User: A lone phenylalanine sits among many charged residues at a site on the SLBB domain protein of Leptospira santarosai. How does this antibody Fv meet it?

Target: MVRSIFEPEPISASIRGNIVSPGVYRLHRGDTLEDLVRMAGGFKKPSSKEQDLDREILDGQAIELKE

Starting design: VH: EVQLQQSGAELVKPGASVKLSCTASGFTYPSSSAHWVKQRPEQGLEWIGRIVPSNGRPRYDPKFQGKATITADTSSNSAYLQVSSLTSEDTAVYYCARRKKGMSGYAYWGQGTSVTVSS VL: DIQMTQTTSSLSASLGDRVTISCRASQDVLEMLNWYQQKPDGTVKLLIYYADDLHSGVPSRFSGSGSGTDYSLTISNLEQEDVATYFCQQSAFKGITFGGGTKLEIK

Predicted complex (target, then binder):
Amino acid sequence: MVRSIFEPEPISASIRGNIVSPGVYRLHRGDTLEDLVRMAGGFKKPSSKEQDLDREILDGQAIELKE
Amino acid sequence: EVQLQQSGAELVKPGASVKLSCTASGFTYPSSSAHWVKQRPEQGLEWIGRIVPSNGRPRYDPKFQGKATITADTSSNSAYLQVSSLTSEDTAVYYCARRKKGMSGYAYWGQGTSVTVSS
Amino acid sequence: DIQMTQTTSSLSASLGDRVTISCRASQDVLEMLNWYQQKPDGTVKLLIYYADDLHSGVPSRFSGSGSGTDYSLTISNLEQEDVATYFCQQSAFKGITFGGGTKLEIK
Repeated sequence: MVRSIFEPEPISASIRGNIVSPGVYRLHRGDTLEDLVRMAGGFKKPSSKEQDLDREILDGQAIELKE
Repeated sequence: EVQLQQSGAELVKPGASVKLSCTASGFTYPSSSAHWVKQRPEQGLEWIGRIVPSNGRPRYDPKFQGKATITADTSSNSAYLQVSSLTSEDTAVYYCARRKKGMSGYAYWGQGTSVTVSS
Repeated sequence: DIQMTQTTSSLSASLGDRVTISCRASQDVLEMLNWYQQKPDGTVKLLIYYADDLHSGVPSRFSGSGSGTDYSLTISNLEQEDVATYFCQQSAFKGITFGGGTKLEIK
């Protein structure tokens, strides 16, 4: 498969805790916490108001969402 | 404090394209995503998409994929919405909106830009 | 997509009244629900975020409540400046969607 040379670098991050589908997700450089949470099916329970949805996800990052 | 200033009203012909701008001032949260929202008369509000200006990566609602193009220019603290292949269904007010850090809602809204598609 | 329904499209009330505007989601939005006011001139402002948190500078006569799929905005001691259309909006996931709006008029 050939992708455009302008596609951002692929990255991986993991997410667990207050999330419907915990696991490891393939993202691209520049994706945000909102993108990762959406890919993972959303929060399981009402979330903390402290979530910075615009936070950029870094390659290899492990995200723990407080229950 | 933070203000979002949008470009002026547009009167355009079917088949053309239009590019709208939204410039932030007083902003202390540079990574916040810039969102675009469409409001047709009596149709309510529709989310078009968003861009994170610092990385230039847009995302769109599927209804607007291919119709809308969102870009950003961090040097001018601006986001742009281009709407292509204009039809009467594109006649609307277009808003830009941004989050305040730690909020899920849009704390900051531009004044809206009216686009009228008329032959 | 999560659909947001405001079954009351318009409502008329008197100065000083307490009014309640309802918003229902097609699935649990986990209290990630925001309320906006759109004035007749088109100006949009955030009123409430996270279902019940009052945004800075919003008069305390506005309040939000609800959980799960059912949410409400309450305006107490209605004033002329409250003439507006009110929209709910979910930010939980699977698209960002708005309710159809409830237009408030004073009679």

Advisor: These binders have not been made or tested, so every structure and binding effect is a prediction. Numbering is sequential along each chain. Binder residues carry VH or VL, and the rest are the target's.

That phenylalanine, F43, lies against VL L30, VL M32 and VL F93. Nearby, VH arginines form salt bridges with the acidic D31, E34, D35 and D54.

User: Say we engineer VH S104R into the binder. Gain, loss, or no real change in binding?

Advisor: No real change is predicted. In CDR-H3, the serine grazes L53, while arginine rests against it and hydrogen-bonds to S47. The salt bridge from VL D52 to K49 disappears, perhaps cancelling the benefit. Only improvements carry forward, so the start remains the best design so far.

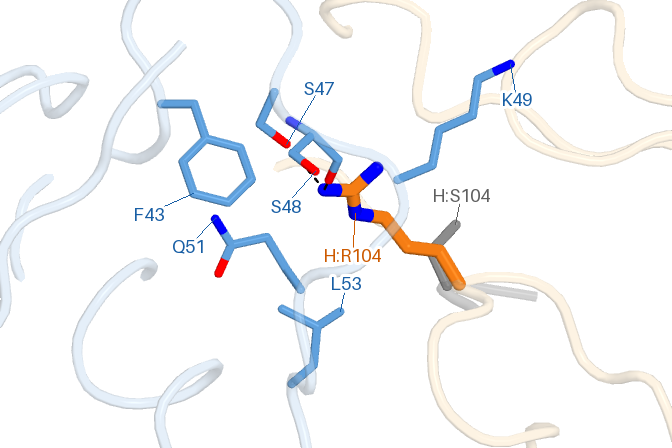
VH S104R, with the old side chain in gray, the new in orange, and target residues including S47 and L53 in blue. Dashes in these pictures mark polar contacts in a single prediction; the discussion ignores those that don't recur across predictions.

User: Tell me whether VH R99G/VL F93W gains or loses affinity.

Advisor: It loses a great deal of predicted affinity. VH R99 normally bridges E34 and D54, and VL F93 nestles against V37, R38, G42 and F43. The variant cannot be placed reliably, so its contacts are unknown. Lost charge pairing, an oversized ring or both could be responsible.

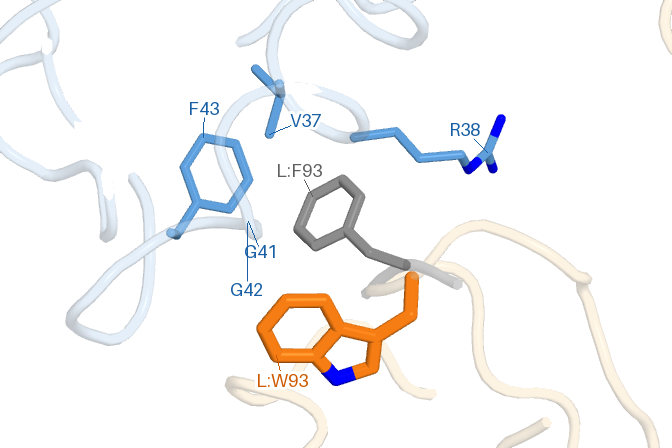
VL F93W laid onto the earlier pose, beside target V37, R38 and F43.

User: Up, down, or flat: how does VL L30S affect binding?

Advisor: Flat, by prediction. The CDR-L1 leucine touches F43 and K45, whereas serine only brushes F43, and VH R59 now sits near the like-charged R38. The leucine's packing seems dispensable in this design.

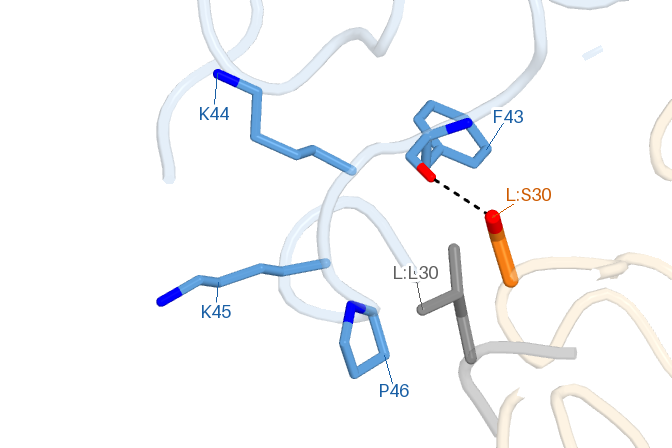
VL L30S beside target F43, K45 and P46.

User: Is VH Y29F/VL L30W a stronger binder than the best design so far, or a weaker one?

Advisor: A far weaker one, as modelled. Phenylalanine lacks the hydroxyl with which VH Y29 bonds to D52, and tryptophan adds bulk where VL L30 meets F43 and K45. No dependable pose emerges, and neither substitution can be blamed alone.

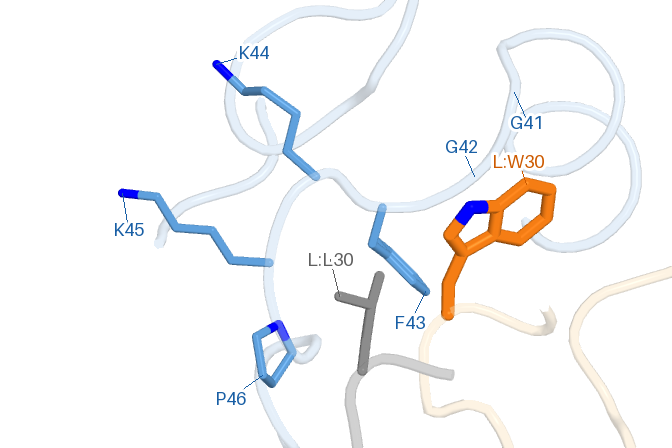
VL L30W with target residues G41 through P46.

User: My colleague thinks VH R57Y binds more poorly. Is that true?

Advisor: No, predicted binding is comparable. This CDR-H2 position trades a salt bridge with D31 for packing against P8. Aromatic rings sit well on proline, which may make the exchange even.

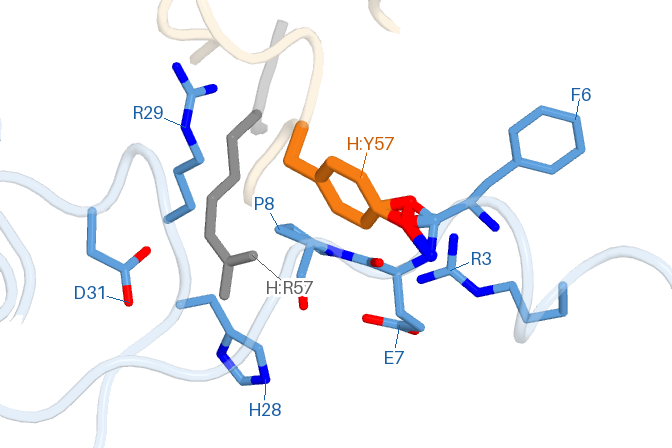
VH R57Y near target P8, H28 and D31.

User: I need a binder at least as good as the best design so far. Does VH S33Y clear that bar?

Advisor: No, it is predicted to fall short. The CDR-H1 serine hydrogen-bonds to D54 through both backbone and side chain. Tyrosine leans on T32 and D54 and bonds to the D54 backbone. Although VH V52 gains contact with G30, VH Y29 loses its bond to D52 and VH N55 lets go of G30, suggesting that the ring displaces its neighbours.

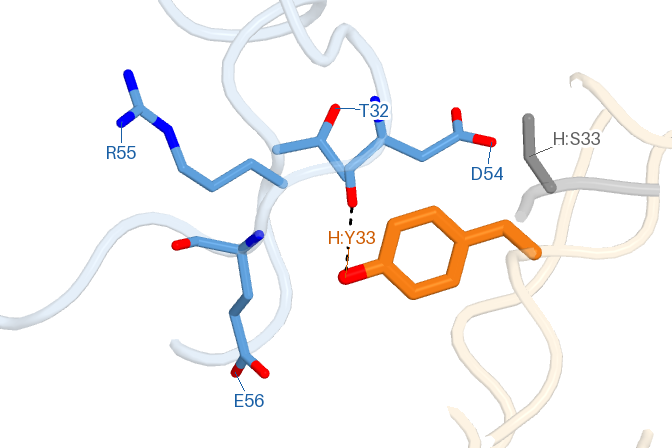
VH S33Y beside target T32 and D54.

User: Suppose we introduce VH R59V/S104Q. Gain, loss, or no real change?

Advisor: A predicted gain, making this the best design so far. VH R59 gives up salt bridges with D31 and D35, and the valine makes no lasting contact. Glutamine packs against L53, which serine only skims. Meanwhile, VH R50 gains a bridge to E34 and VH V52 meets T32. Better packing or less crowding among arginines might help, but this step does not separate them.

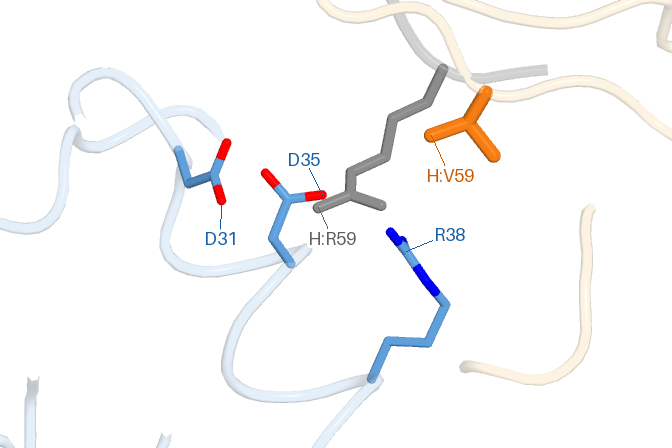
VH R59V near target D31, D35 and R38.

User: Does adding VH S54R gain or lose affinity?

Advisor: It gains predicted affinity and is kept. The CDR-H2 serine hardly reaches G30, while arginine lies along E56 and forms a salt bridge with it. Its length and charge appear to recruit another target acid.

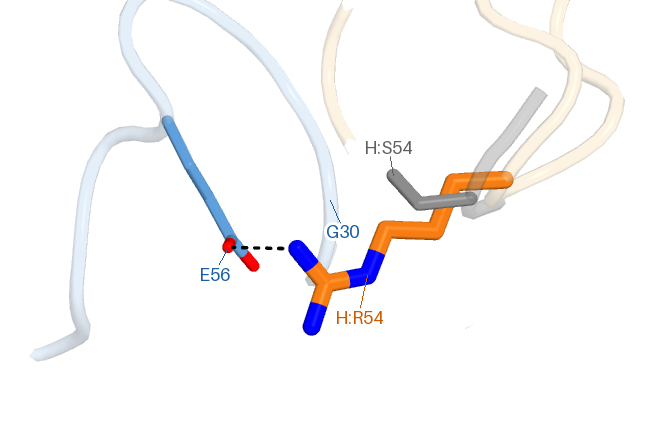
VH S54R with target G30 and E56.

User: Up, down, or flat for VL L30I?

Advisor: Sharply down, in the prediction. Leucine here covers F43, K45 and P46, but isoleucine only grazes G41 and G42 in a shifted pose. VH Y29 gains packing on D52, while VH R50 loses E34 and VH V52 loses T32. Since serine is tolerated in the starting design, branching near the backbone may be the trouble, though the designs also differ elsewhere.

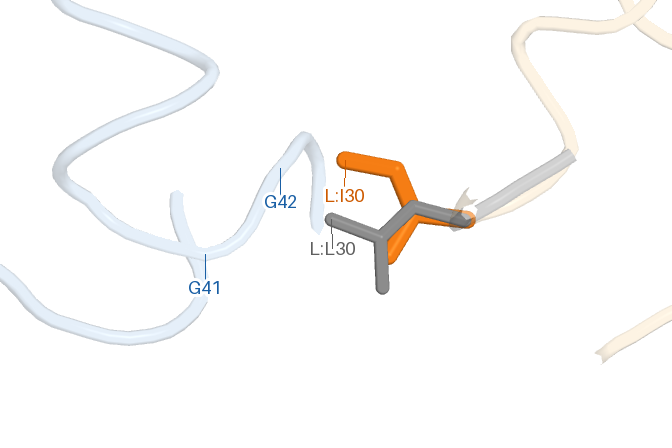
VL L30I near target G41 and G42, with the old binder laid onto the new pose.

User: Which better describes VH R57K, a stronger binder or a weaker one?

Advisor: A weaker one, as computed. In this design, arginine bridges D31, packs against P8 and H28, and hydrogen-bonds to H28. Lysine keeps only the salt bridge, so charge alone seems insufficient.

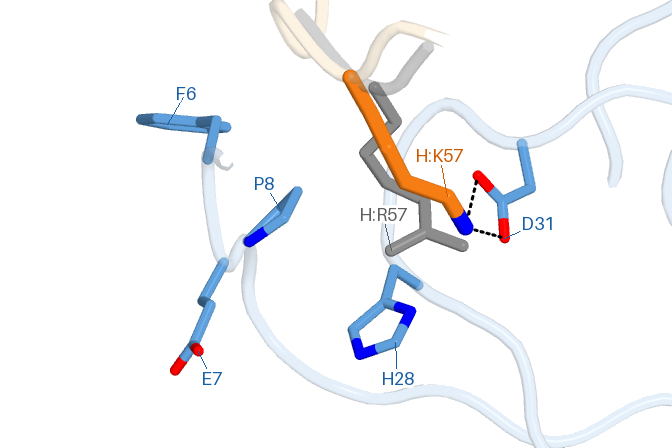
VH R57K beside target P8, H28 and D31.

User: My colleague expects VH R57Y to weaken the current design. Do you agree?

Advisor: Yes, the prediction sides with your colleague. Tyrosine touches P8 and H28 but loses the hydrogen bond to H28 and the bridge to D31. The same substitution is neutral in the starting design, probably because arginine does less there.

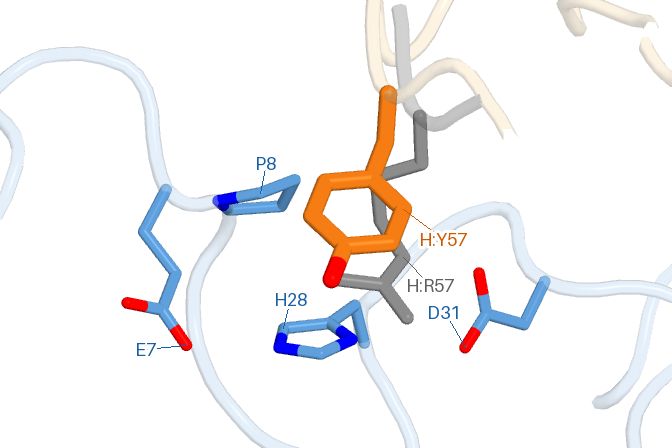
VH R57Y with target E7, P8, H28 and D31.

User: Does VH V52N at least match the best design so far?

Advisor: Yes, it is predicted to surpass it, and it carries forward. Valine's packing against T32 gives way to a hydrogen bond with the G30 backbone, which a small amide suits. CDR-H1 also engages more closely: VH Y29 packs against D52 and bonds to the D54 backbone, and VH S32 meets D54.

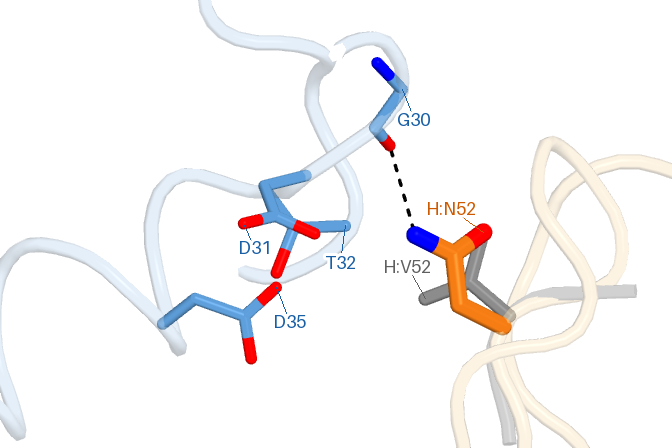
VH V52N near target G30, D31 and T32.

User: Say we put in VH R54D. Gain, loss, or no real change?

Advisor: A large predicted loss. Arginine touches G30, pairs with E56 and bonds to the D54 backbone. Aspartate forfeits all this and sets a negative charge beside E56, where repulsion is likely. VH Y29 also loses its packing against D52.

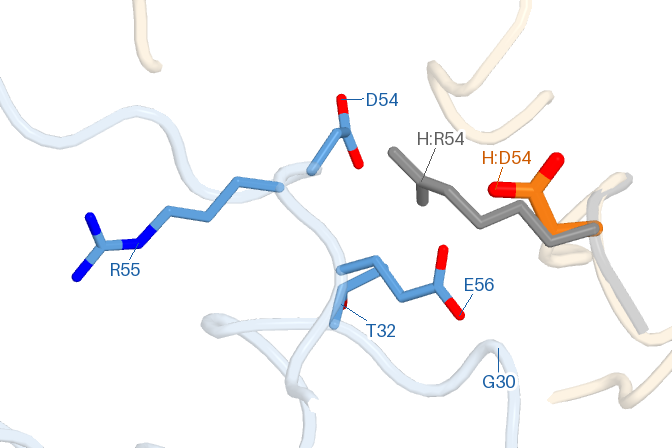
VH R54D beside target G30, D54 and E56.

User: Tell me whether VH G102W gains or loses affinity.

Advisor: Neither; expected affinity is about the same, so it is not kept. Glycine skims K49 through D52, whereas tryptophan lies across E50, Q51 and D52, and VH K101 meets D52. Covering such polar residues with a hydrophobic ring may earn little.

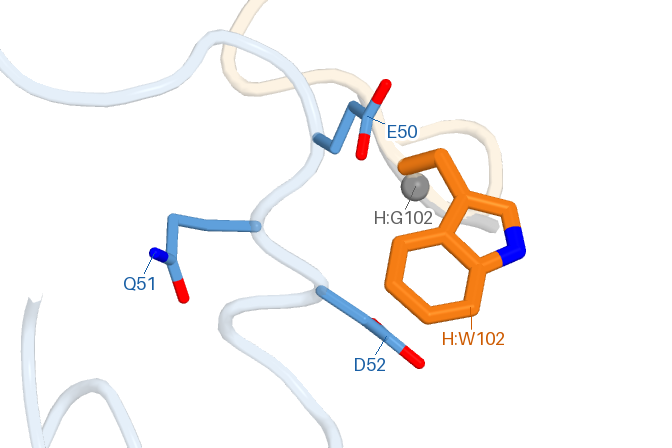
VH G102W with target E50, Q51 and D52.

User: Up, down, or flat: what does VL Y50R do?

Advisor: Flat, as modelled, so tyrosine stays. It rests on K49, while arginine bridges E50 and bonds to the backbones of S47 and S48. VL Y49 also reaches E50, but VL D52 and VL D53 both lose their bridges to K49. The trade appears to balance.

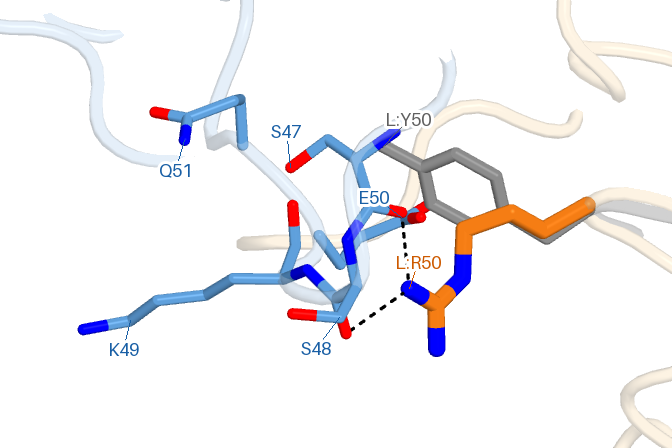
VL Y50R near target S47, S48, K49 and E50.

User: Is VH R54T/VL Y50E stronger or weaker than the best design so far?

Advisor: Weaker, by prediction. Threonine loses the arginine's hold on E56 and D54 and scarcely meets G30. Glutamate replaces the tyrosine's packing on K49 with glancing contact at K49 and E50. VH S31 gains a bond to the D54 backbone, but VH S32 and VH S33 lose contacts with D54. Either substitution could contribute.

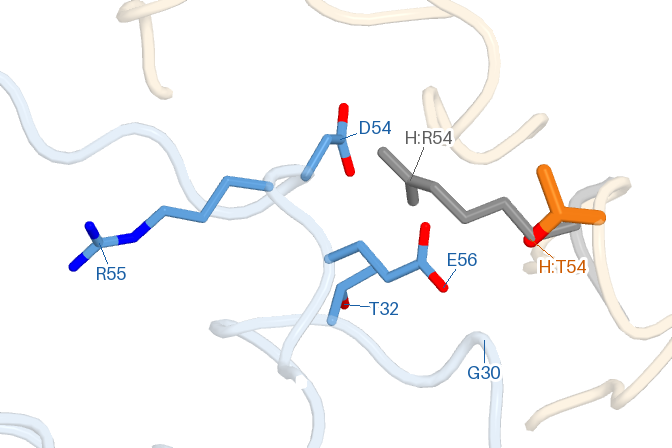
VH R54T beside target G30, D54 and E56.

User: My colleague suspects VH R57K/VL L30N binds more poorly. What is your view?

Advisor: The prediction agrees. Lysine keeps the polar links to H28 and D31 but loses the packing against P8 and H28. Asparagine retains K45 and P46, exchanging the leucine's packing on F43 and K44 for a bond to the F43 backbone. VH R57K alone is unfavorable in an earlier step, so the asparagine's share is unclear.

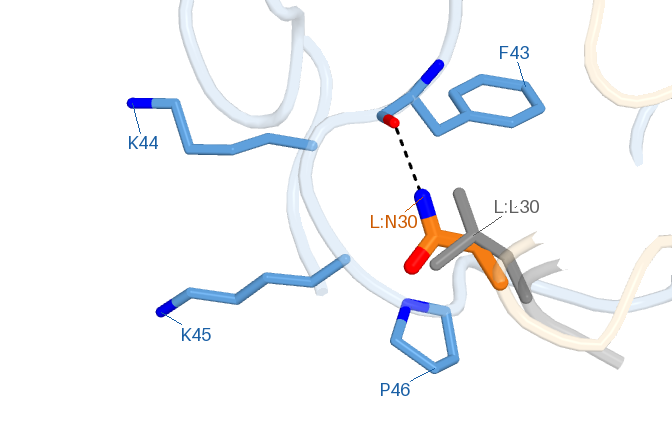
VL L30N with target F43, K44, K45 and P46.

User: Which design comes out best overall?

Advisor: The one carrying VH V52N/S54R/R59V/S104Q, with VL unchanged. It is predicted to bind far better than the start, through a confidently modelled interface.

Final design: VH: EVQLQQSGAELVKPGASVKLSCTASGFTYPSSSAHWVKQRPEQGLEWIGRINPRNGRPVYDPKFQGKATITADTSSNSAYLQVSSLTSEDTAVYYCARRKKGMQGYAYWGQGTSVTVSS VL: DIQMTQTTSSLSASLGDRVTISCRASQDVLEMLNWYQQKPDGTVKLLIYYADDLHSGVPSRFSGSGSGTDYSLTISNLEQEDVATYFCQQSAFKGITFGGGTKLEIK

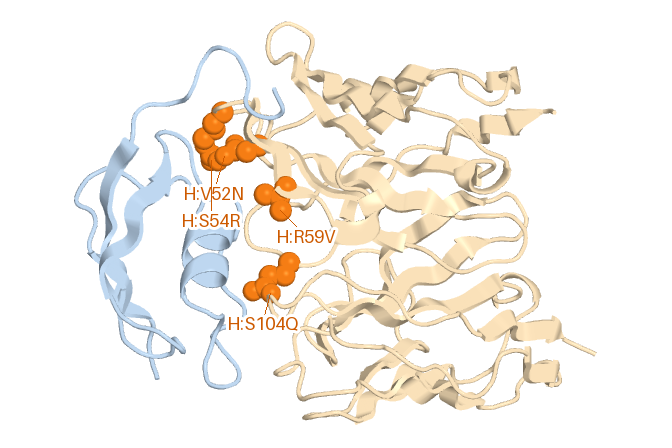
The final complex, with the target pale blue, the binder pale orange and the side chains that differ from the start as orange spheres.

User: What does this target want from a binder?

Advisor: The predictions favor well-placed arginines facing its acids: VH R54 at E56, and VH R57 at D31, where it also packs against P8 and H28. VH R50 and VH R99 engage E34, D35 and D54 between them, though no step isolates either. More arginine is not always favored, since VH R59V/S104Q helps as a pair. Small polar side chains suit VH N52 at the G30 backbone and VH S33 at D54, while VL L30, VL M32 and VL F93 provide hydrophobic cover around F43.

The predictions argue against an acid at VH 54, a bulky ring at VH 33, isoleucine at VL 30, and lysine or tyrosine at VH 57 once arginine there engages H28. Extra contacts along S47 to D52 bring no clear predicted benefit from VH G102W, VH S104R or VL Y50R.